How does a binder hold on to a surface where acidic side chains sit right beside small hydrophobic patches? It has to cover the greasy parts without stranding a charge away from water. That is the problem posed by this largely helical site on an N-6 adenine-specific DNA methylase from Bacilli.

Here is the target: MDQELKDSIMGALELVIDPELGVDIVNLGLVYDVEMDEEGKATVTMTLTSMGCPLAGTIVDQVKRALADIPEVKETDVNIVFNPPWSKDMMSRYAKIALGIR

And here is our starting nanobody: QVQLQESGGGLVQAGGSLRLSCAASGRTVRFLPMGWYRQAPGKEREFVATISFAGITNYADSVKGRFTISRDNAKNTVYLQMNSLKPEDTAVYYCAALRWRRDISYYYGEEDVVYWGQGTQVTVSS

Residues are numbered sequentially along each chain, without an antibody numbering scheme. All structures and binding outcomes here are computed, and none is measured. Each trial is compared with the best design so far, which we call the parent.

## Trial 1: F31L and Y106N

Following F31L and Y106N, the predicted complex is about equally stable. In CDR1, leucine keeps the phenylalanine's packing against the target's S8 and I70 but lets go of D69. In CDR3, position 106 loses its contact with the target's R93. These losses seem tolerable, but we keep the starting design.

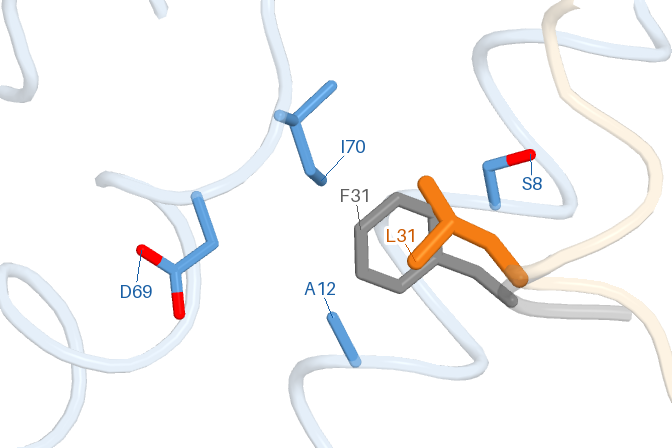
F31L is shown with the old side chain gray, the new one orange, and the target's S8, A12, D69 and I70 blue. Only one of the repeated predictions is pictured each time, with dashes for its possible hydrogen bonds; only those that persist from model to model count as bonds in the text.

## Trial 2: F53Y and W100N

With F53Y and W100N applied, predicted binding is sharply reduced. In the parent, F53 of CDR2 covers the target's G11, A12 and L15, while W100 of CDR3 lies against D7, M10, E14 and V26, hydrogen-bonding to both acids. The variant cannot be placed reliably. Losing the broad indole ring is a plausible cause, though the new hydroxyl at 53 may contribute.

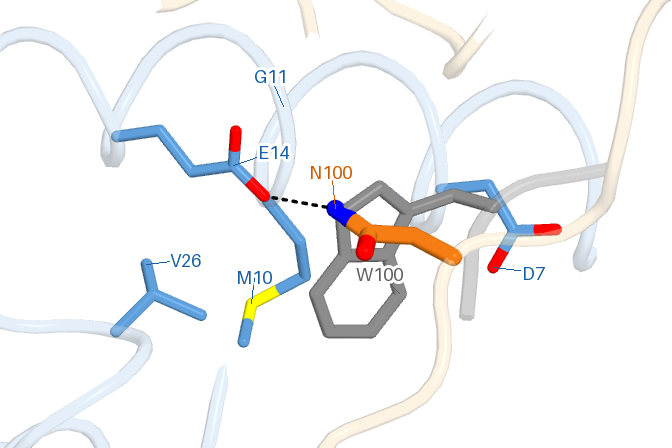
W100N is shown among the target's D7, M10, G11, E14 and V26.

## Trial 3: R99T and D103L

The CDR3 mutations R99T and D103L greatly reduce predicted affinity. R99 only grazes the target, whereas D103 rests on the target's S92 and hydrogen-bonds to the backbone of R93 and Y94. A leucine side chain cannot make those bonds, which may be why no dependable binding mode emerges.

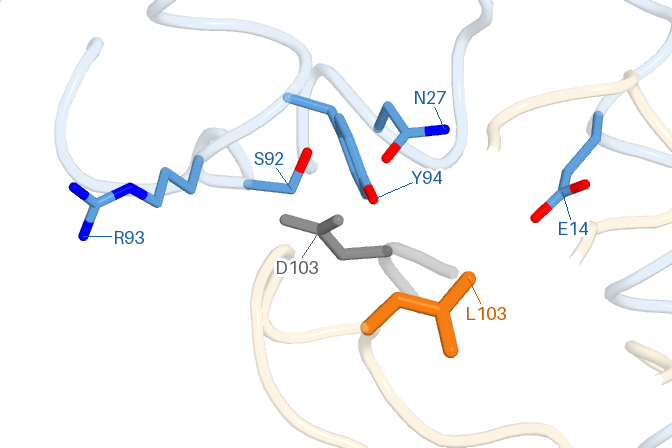
D103L is shown near the target's S92, R93 and Y94.

## Trial 4: T28L, L32E and R101L

For T28L, L32E and R101L, the affinity prediction goes far down, and the binder's placement becomes uncertain. In CDR1, we remove the T28 hydroxyl, the likely source of a hydrogen bond to the target's E4, and put an acid where L32 meets its D7. Charge repulsion is a reasonable suspect. R101 in CDR3 has little contact to lose.

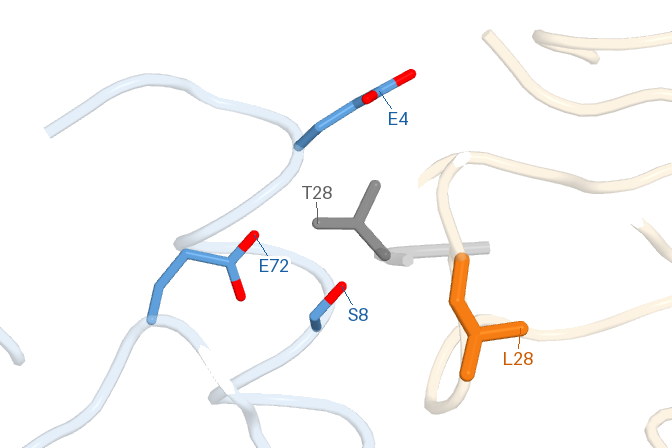
T28L is overlaid on the parent's pose beside the target's E4, S8 and E72.

## Trial 5: R99K and R101Y

Relative to the parent, R99K and R101Y make a poorer predicted binder. Both arginines sit at the fringe of the interface. Lysine still brushes the target's D7, while tyrosine finds no lasting partner. The effect may be indirect, since the binder's R27 loses its salt bridge to the target's E72, and W100 and D103 in CDR3 also shed contacts.

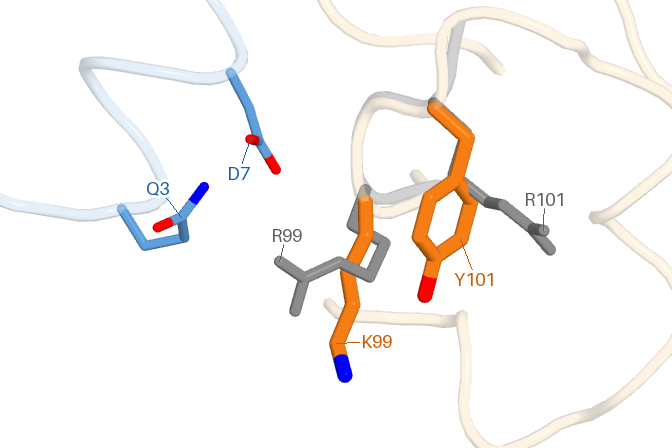
R99K and R101Y are shown with the target's Q3 and D7.

## Trial 6: I56M and D103W

Following I56M and D103W, the modelled complex is much less stable, with no trustworthy arrangement. In the parent, I56 of CDR2 leans on the target's Y94, whose backbone also bonds to the binder's D103. A bulky indole probably cannot stand in for that small hydrogen-bond acceptor, although the methionine's effect is not separated out.

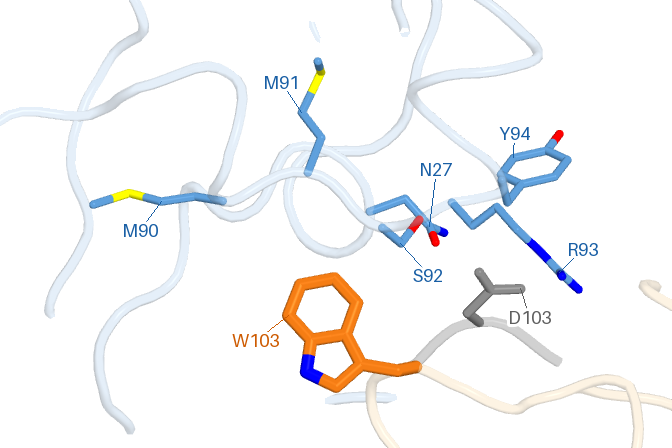
D103W is shown beside the target's N27 and M90 through Y94.

## Trial 7: D103V and Y106Q

With D103V and Y106Q applied, binding is expected to fall steeply, and the model settles on no clear pose. Both original residues contact the target's R93. Losing Y106 is tolerated in trial 1, so suspicion falls on position 103, where valine, like leucine and tryptophan, has no side-chain oxygen to offer the target's backbone.

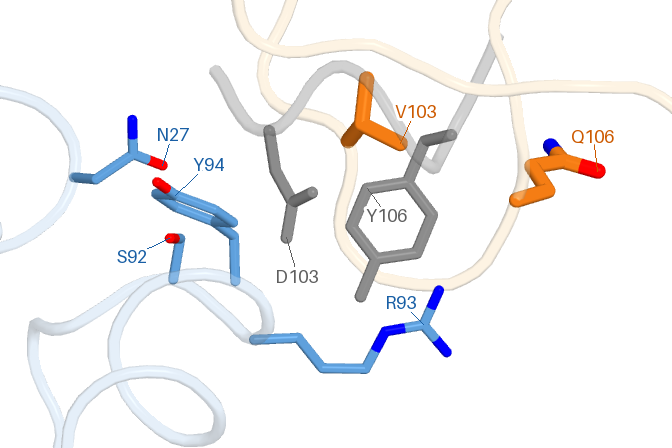
D103V and Y106Q are overlaid on the parent's pose near the target's S92, R93 and Y94.

## Trial 8: L32M, S52A and Y108E

The mutations L32M, S52A and Y108E reduce predicted affinity. Methionine gives up leucine's contact with the target's D7, position 52 in CDR2 still only skims its E14, and position 108 in CDR3 stays unengaged. The binder's R102 also loses its hold on the target's V26, so the cost may be spread across the interface.

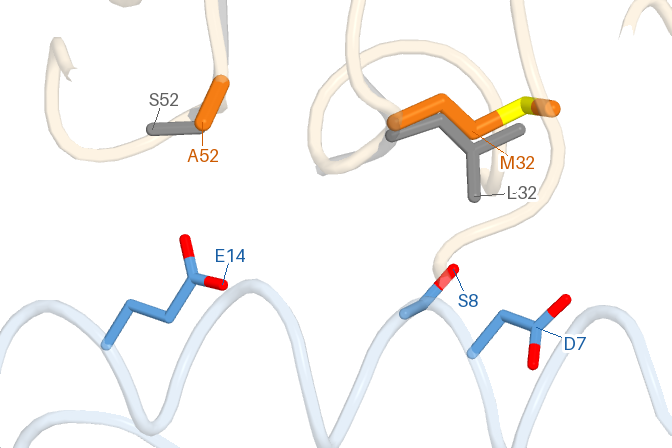
L32M and S52A are shown with the target's D7, S8 and E14.

## Trial 9: F31W and S52R

For F31W and S52R, the affinity prediction goes up. Tryptophan keeps the contacts with the target's S8, D69 and I70 and extends to A12 and P71. Arginine forms a salt bridge with the target's E14, which serine hardly reaches. Broader packing and charge pairing apparently outweigh some lost CDR3 contacts at the target's R93 and Y94. This becomes the parent.

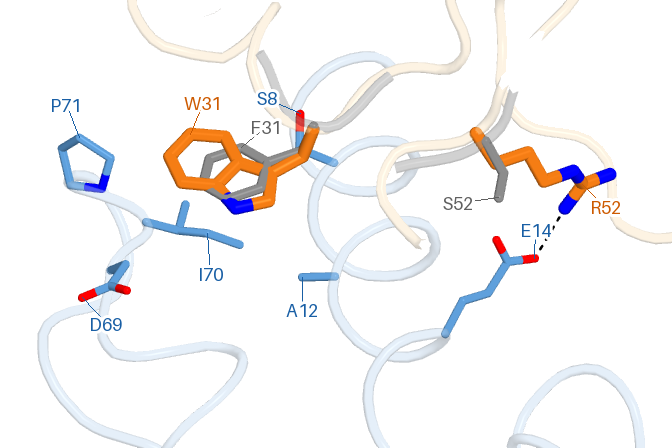
F31W and S52R are shown with the target's S8, A12, E14, D69, I70 and P71.

## Trial 10: W31V and W100N

Relative to the parent, W31V and W100N make a far poorer predicted binder, with no reliable placement. One ring spans the target's S8 and the loop around I70, and the other covers its M10 and V26. Valine and asparagine are probably too small to cover these surfaces.

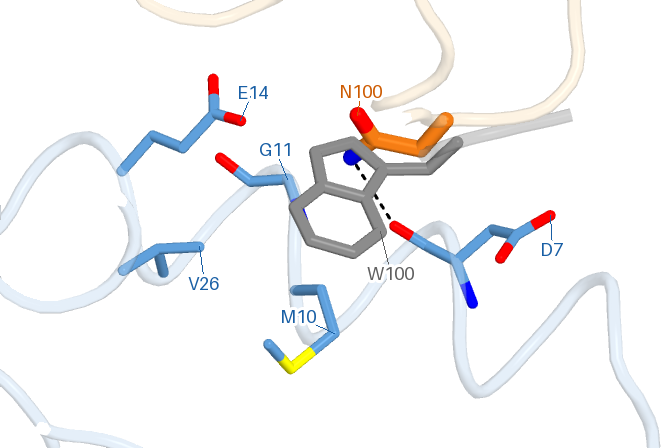
W100N is shown against the target's D7, M10, G11, E14 and V26.

## Trial 11: T28Y, G109N and V114L

Following T28Y, G109N and V114L, the predicted complex is more stable. Tyrosine keeps the backbone hydrogen bond to the target's S8 and trades threonine's bond to E4 for packing across E4, L5, S8 and E72. In CDR3, L114 newly reaches the target's E4, while N109 makes no lasting contact. Added coverage is the likely benefit, and we carry all three forward.

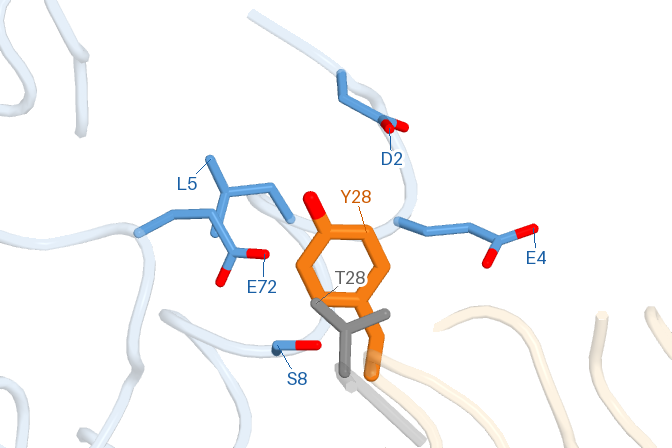
T28Y is shown with the target's E4, L5, S8 and E72.

## Trial 12: Y28T, W31F and R52S

With Y28T, W31F and R52S applied, computed binding is greatly reduced. Restoring these starting residues removes position 28's packing on the target's E4, L5 and E72, position 31's reach to P71, and position 52's salt bridge with E14. This supports the larger residues as a group, without ranking them.

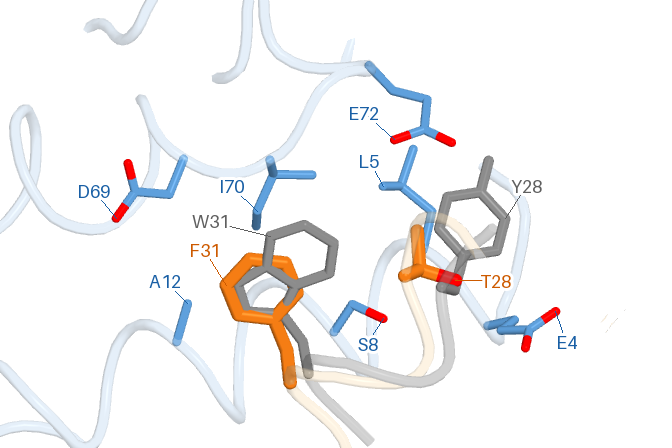
W31F and Y28T are shown with the target's E4, L5, S8, I70 and E72.

## Trial 13: F53N and A54V

The CDR2 mutations F53N and A54V strongly reduce predicted affinity. Asparagine hydrogen-bonds to the backbone of the target's G11 and still touches L15, but the ring's packing on G11 and A12 is gone. Valine keeps the target's E14 and loses L15. The new polar bond seems poor compensation for uncovering a hydrophobic patch.

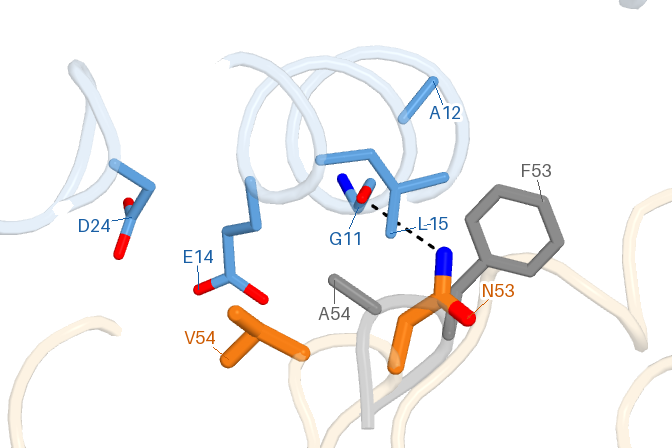
F53N and A54V are shown beside the target's G11, A12, E14 and L15.

## Trial 14: L32K and Y106E

For L32K and Y106E, the affinity prediction rises. Position 32 exchanges packing on the target's D7 for a salt bridge with its E4, while position 106 has no persistent contact before or after. Lysine among acids is the more visible explanation, though it is not tested alone. Both mutations join the parent.

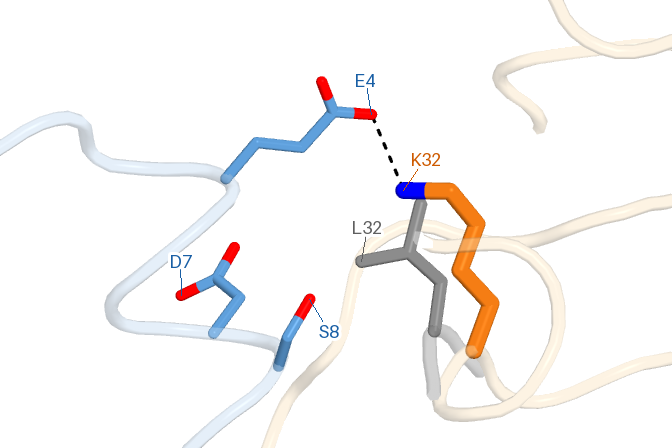
L32K is shown near the target's E4, D7 and S8.

## Trial 15: W31L, W100M and S105T

Relative to the parent, W31L, W100M and S105T make a much poorer predicted binder, whose pose is unresolved. S105 in CDR3 merely brushes the target's R93, so the tryptophans are the likelier cause. Their replacements are hydrophobic but lack a flat face, and methionine cannot donate W100's hydrogen bond to the target's E14.

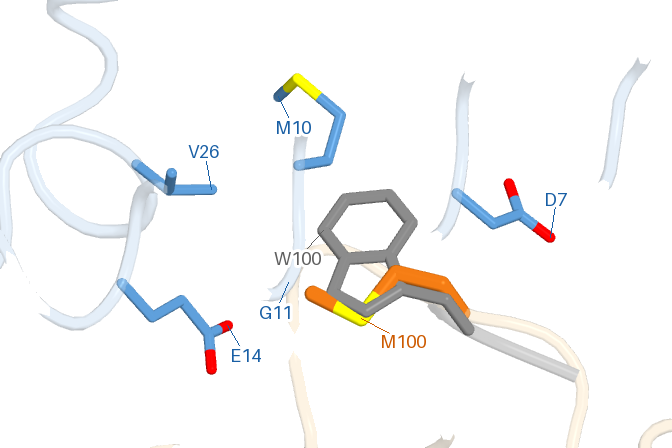
W100M is shown among the target's D7, M10, E14 and V26.

## Trial 16: W31F, K32P and S105P

Following W31F, K32P and S105P, the modelled complex is far less stable. Position 31 retains only the target's S8 and I70, position 32 loses its salt bridge to E4, and position 105 loses its faint contact with R93. The prolines may also constrain both binder loops unfavorably.

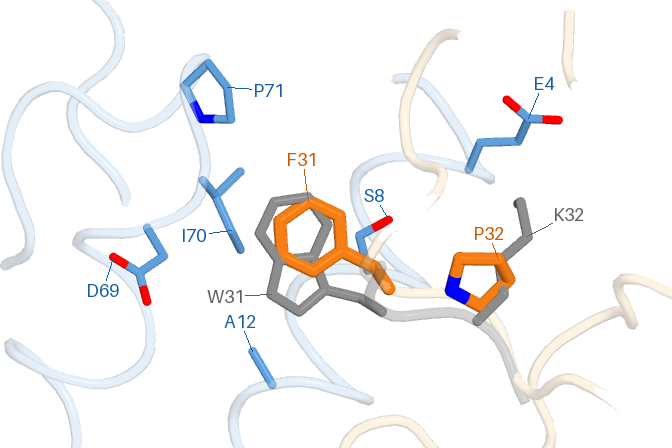
W31F and K32P are shown with the target's E4, S8, A12, D69, I70 and P71.

## Trial 17: K32H and W100S

With K32H and W100S applied, predicted binding drops sharply, leaving no convincing pose. Histidine is mostly uncharged at neutral pH, so it probably pairs less well than lysine with the target's E4. Serine offers little to replace tryptophan's packing on the target's D7, M10 and V26.

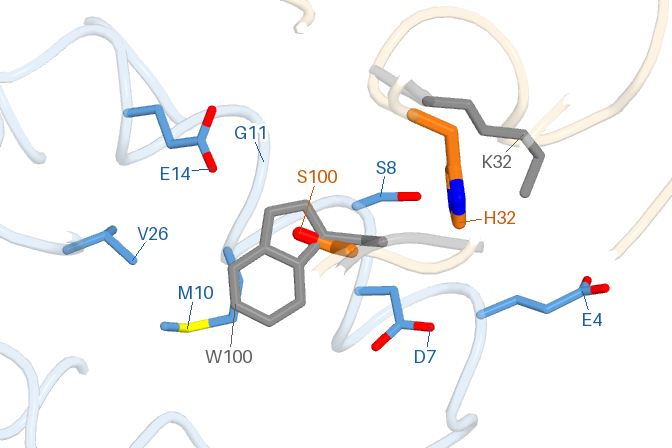
W100S and K32H are shown with the target's E4, D7, M10, E14 and V26.

## Trial 18: R27T and A54L

The mutations R27T and A54L greatly reduce predicted affinity. Threonine in CDR1 cannot keep arginine's salt bridge to the target's E72, and leucine may crowd the spot where alanine meets its E14 and L15. Crowding would also fit the A54V trial, but we have no reliable structure here to check it.

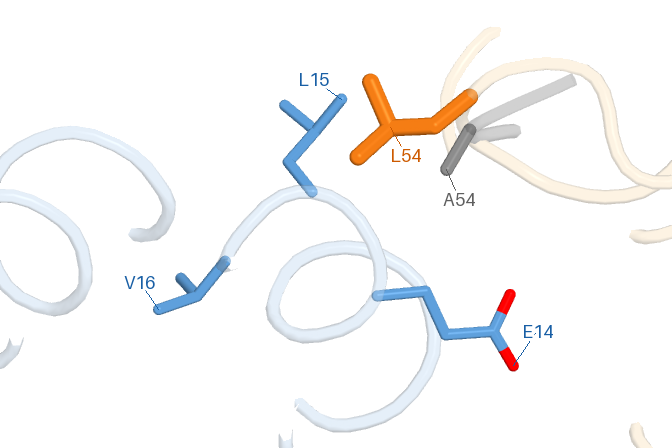
A54L is overlaid on the parent's pose beside the target's E14, L15 and V16.

## What this target wants

Our best design comes from trial 14 and is predicted to bind far better than the start. It carries T28Y, F31W, L32K, S52R, Y106E, G109N and V114L.

Here is its sequence: QVQLQESGGGLVQAGGSLRLSCAASGRYVRWKPMGWYRQAPGKEREFVATIRFAGITNYADSVKGRFTISRDNAKNTVYLQMNSLKPEDTAVYYCAALRWRRDISEYYNEEDVLYWGQGTQVTVSS

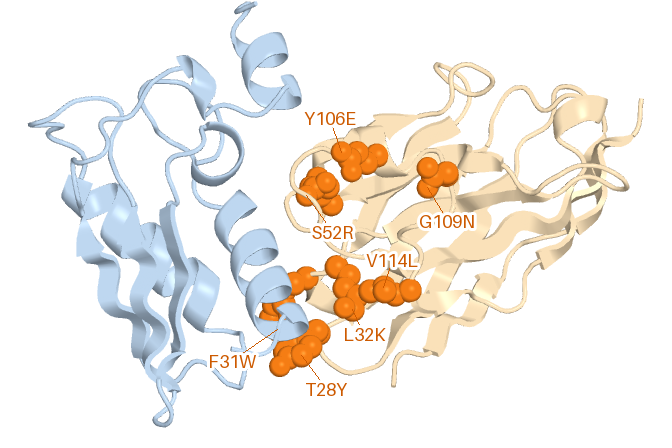
The final complex shows the target in pale blue and the binder in pale orange, with side chains changed from the start as orange spheres.

Because the mutations come in groups, the lessons for single positions are inferences. The predictions favor broad aromatic side chains at binder positions 28, 31, 53 and 100, spread along the target's first helix and its neighbors. They also favor positive charges beside its acids, with the binder's R27, K32 and R52 pairing with the target's E72, E4 and E14, respectively.

Around that core, the favored design keeps a small alanine at 54, isoleucine at 56 against the target's Y94, and arginine at 102 bonded to the backbone of its V26 and M90. Aspartate at 103 also looks worth keeping, although it is not among the final design's steady contacts.

The predictions argue against shrinking either interface tryptophan, making 53 small and polar, enlarging 54, putting a hydrophobic residue at 103, or placing an acid or proline at 32.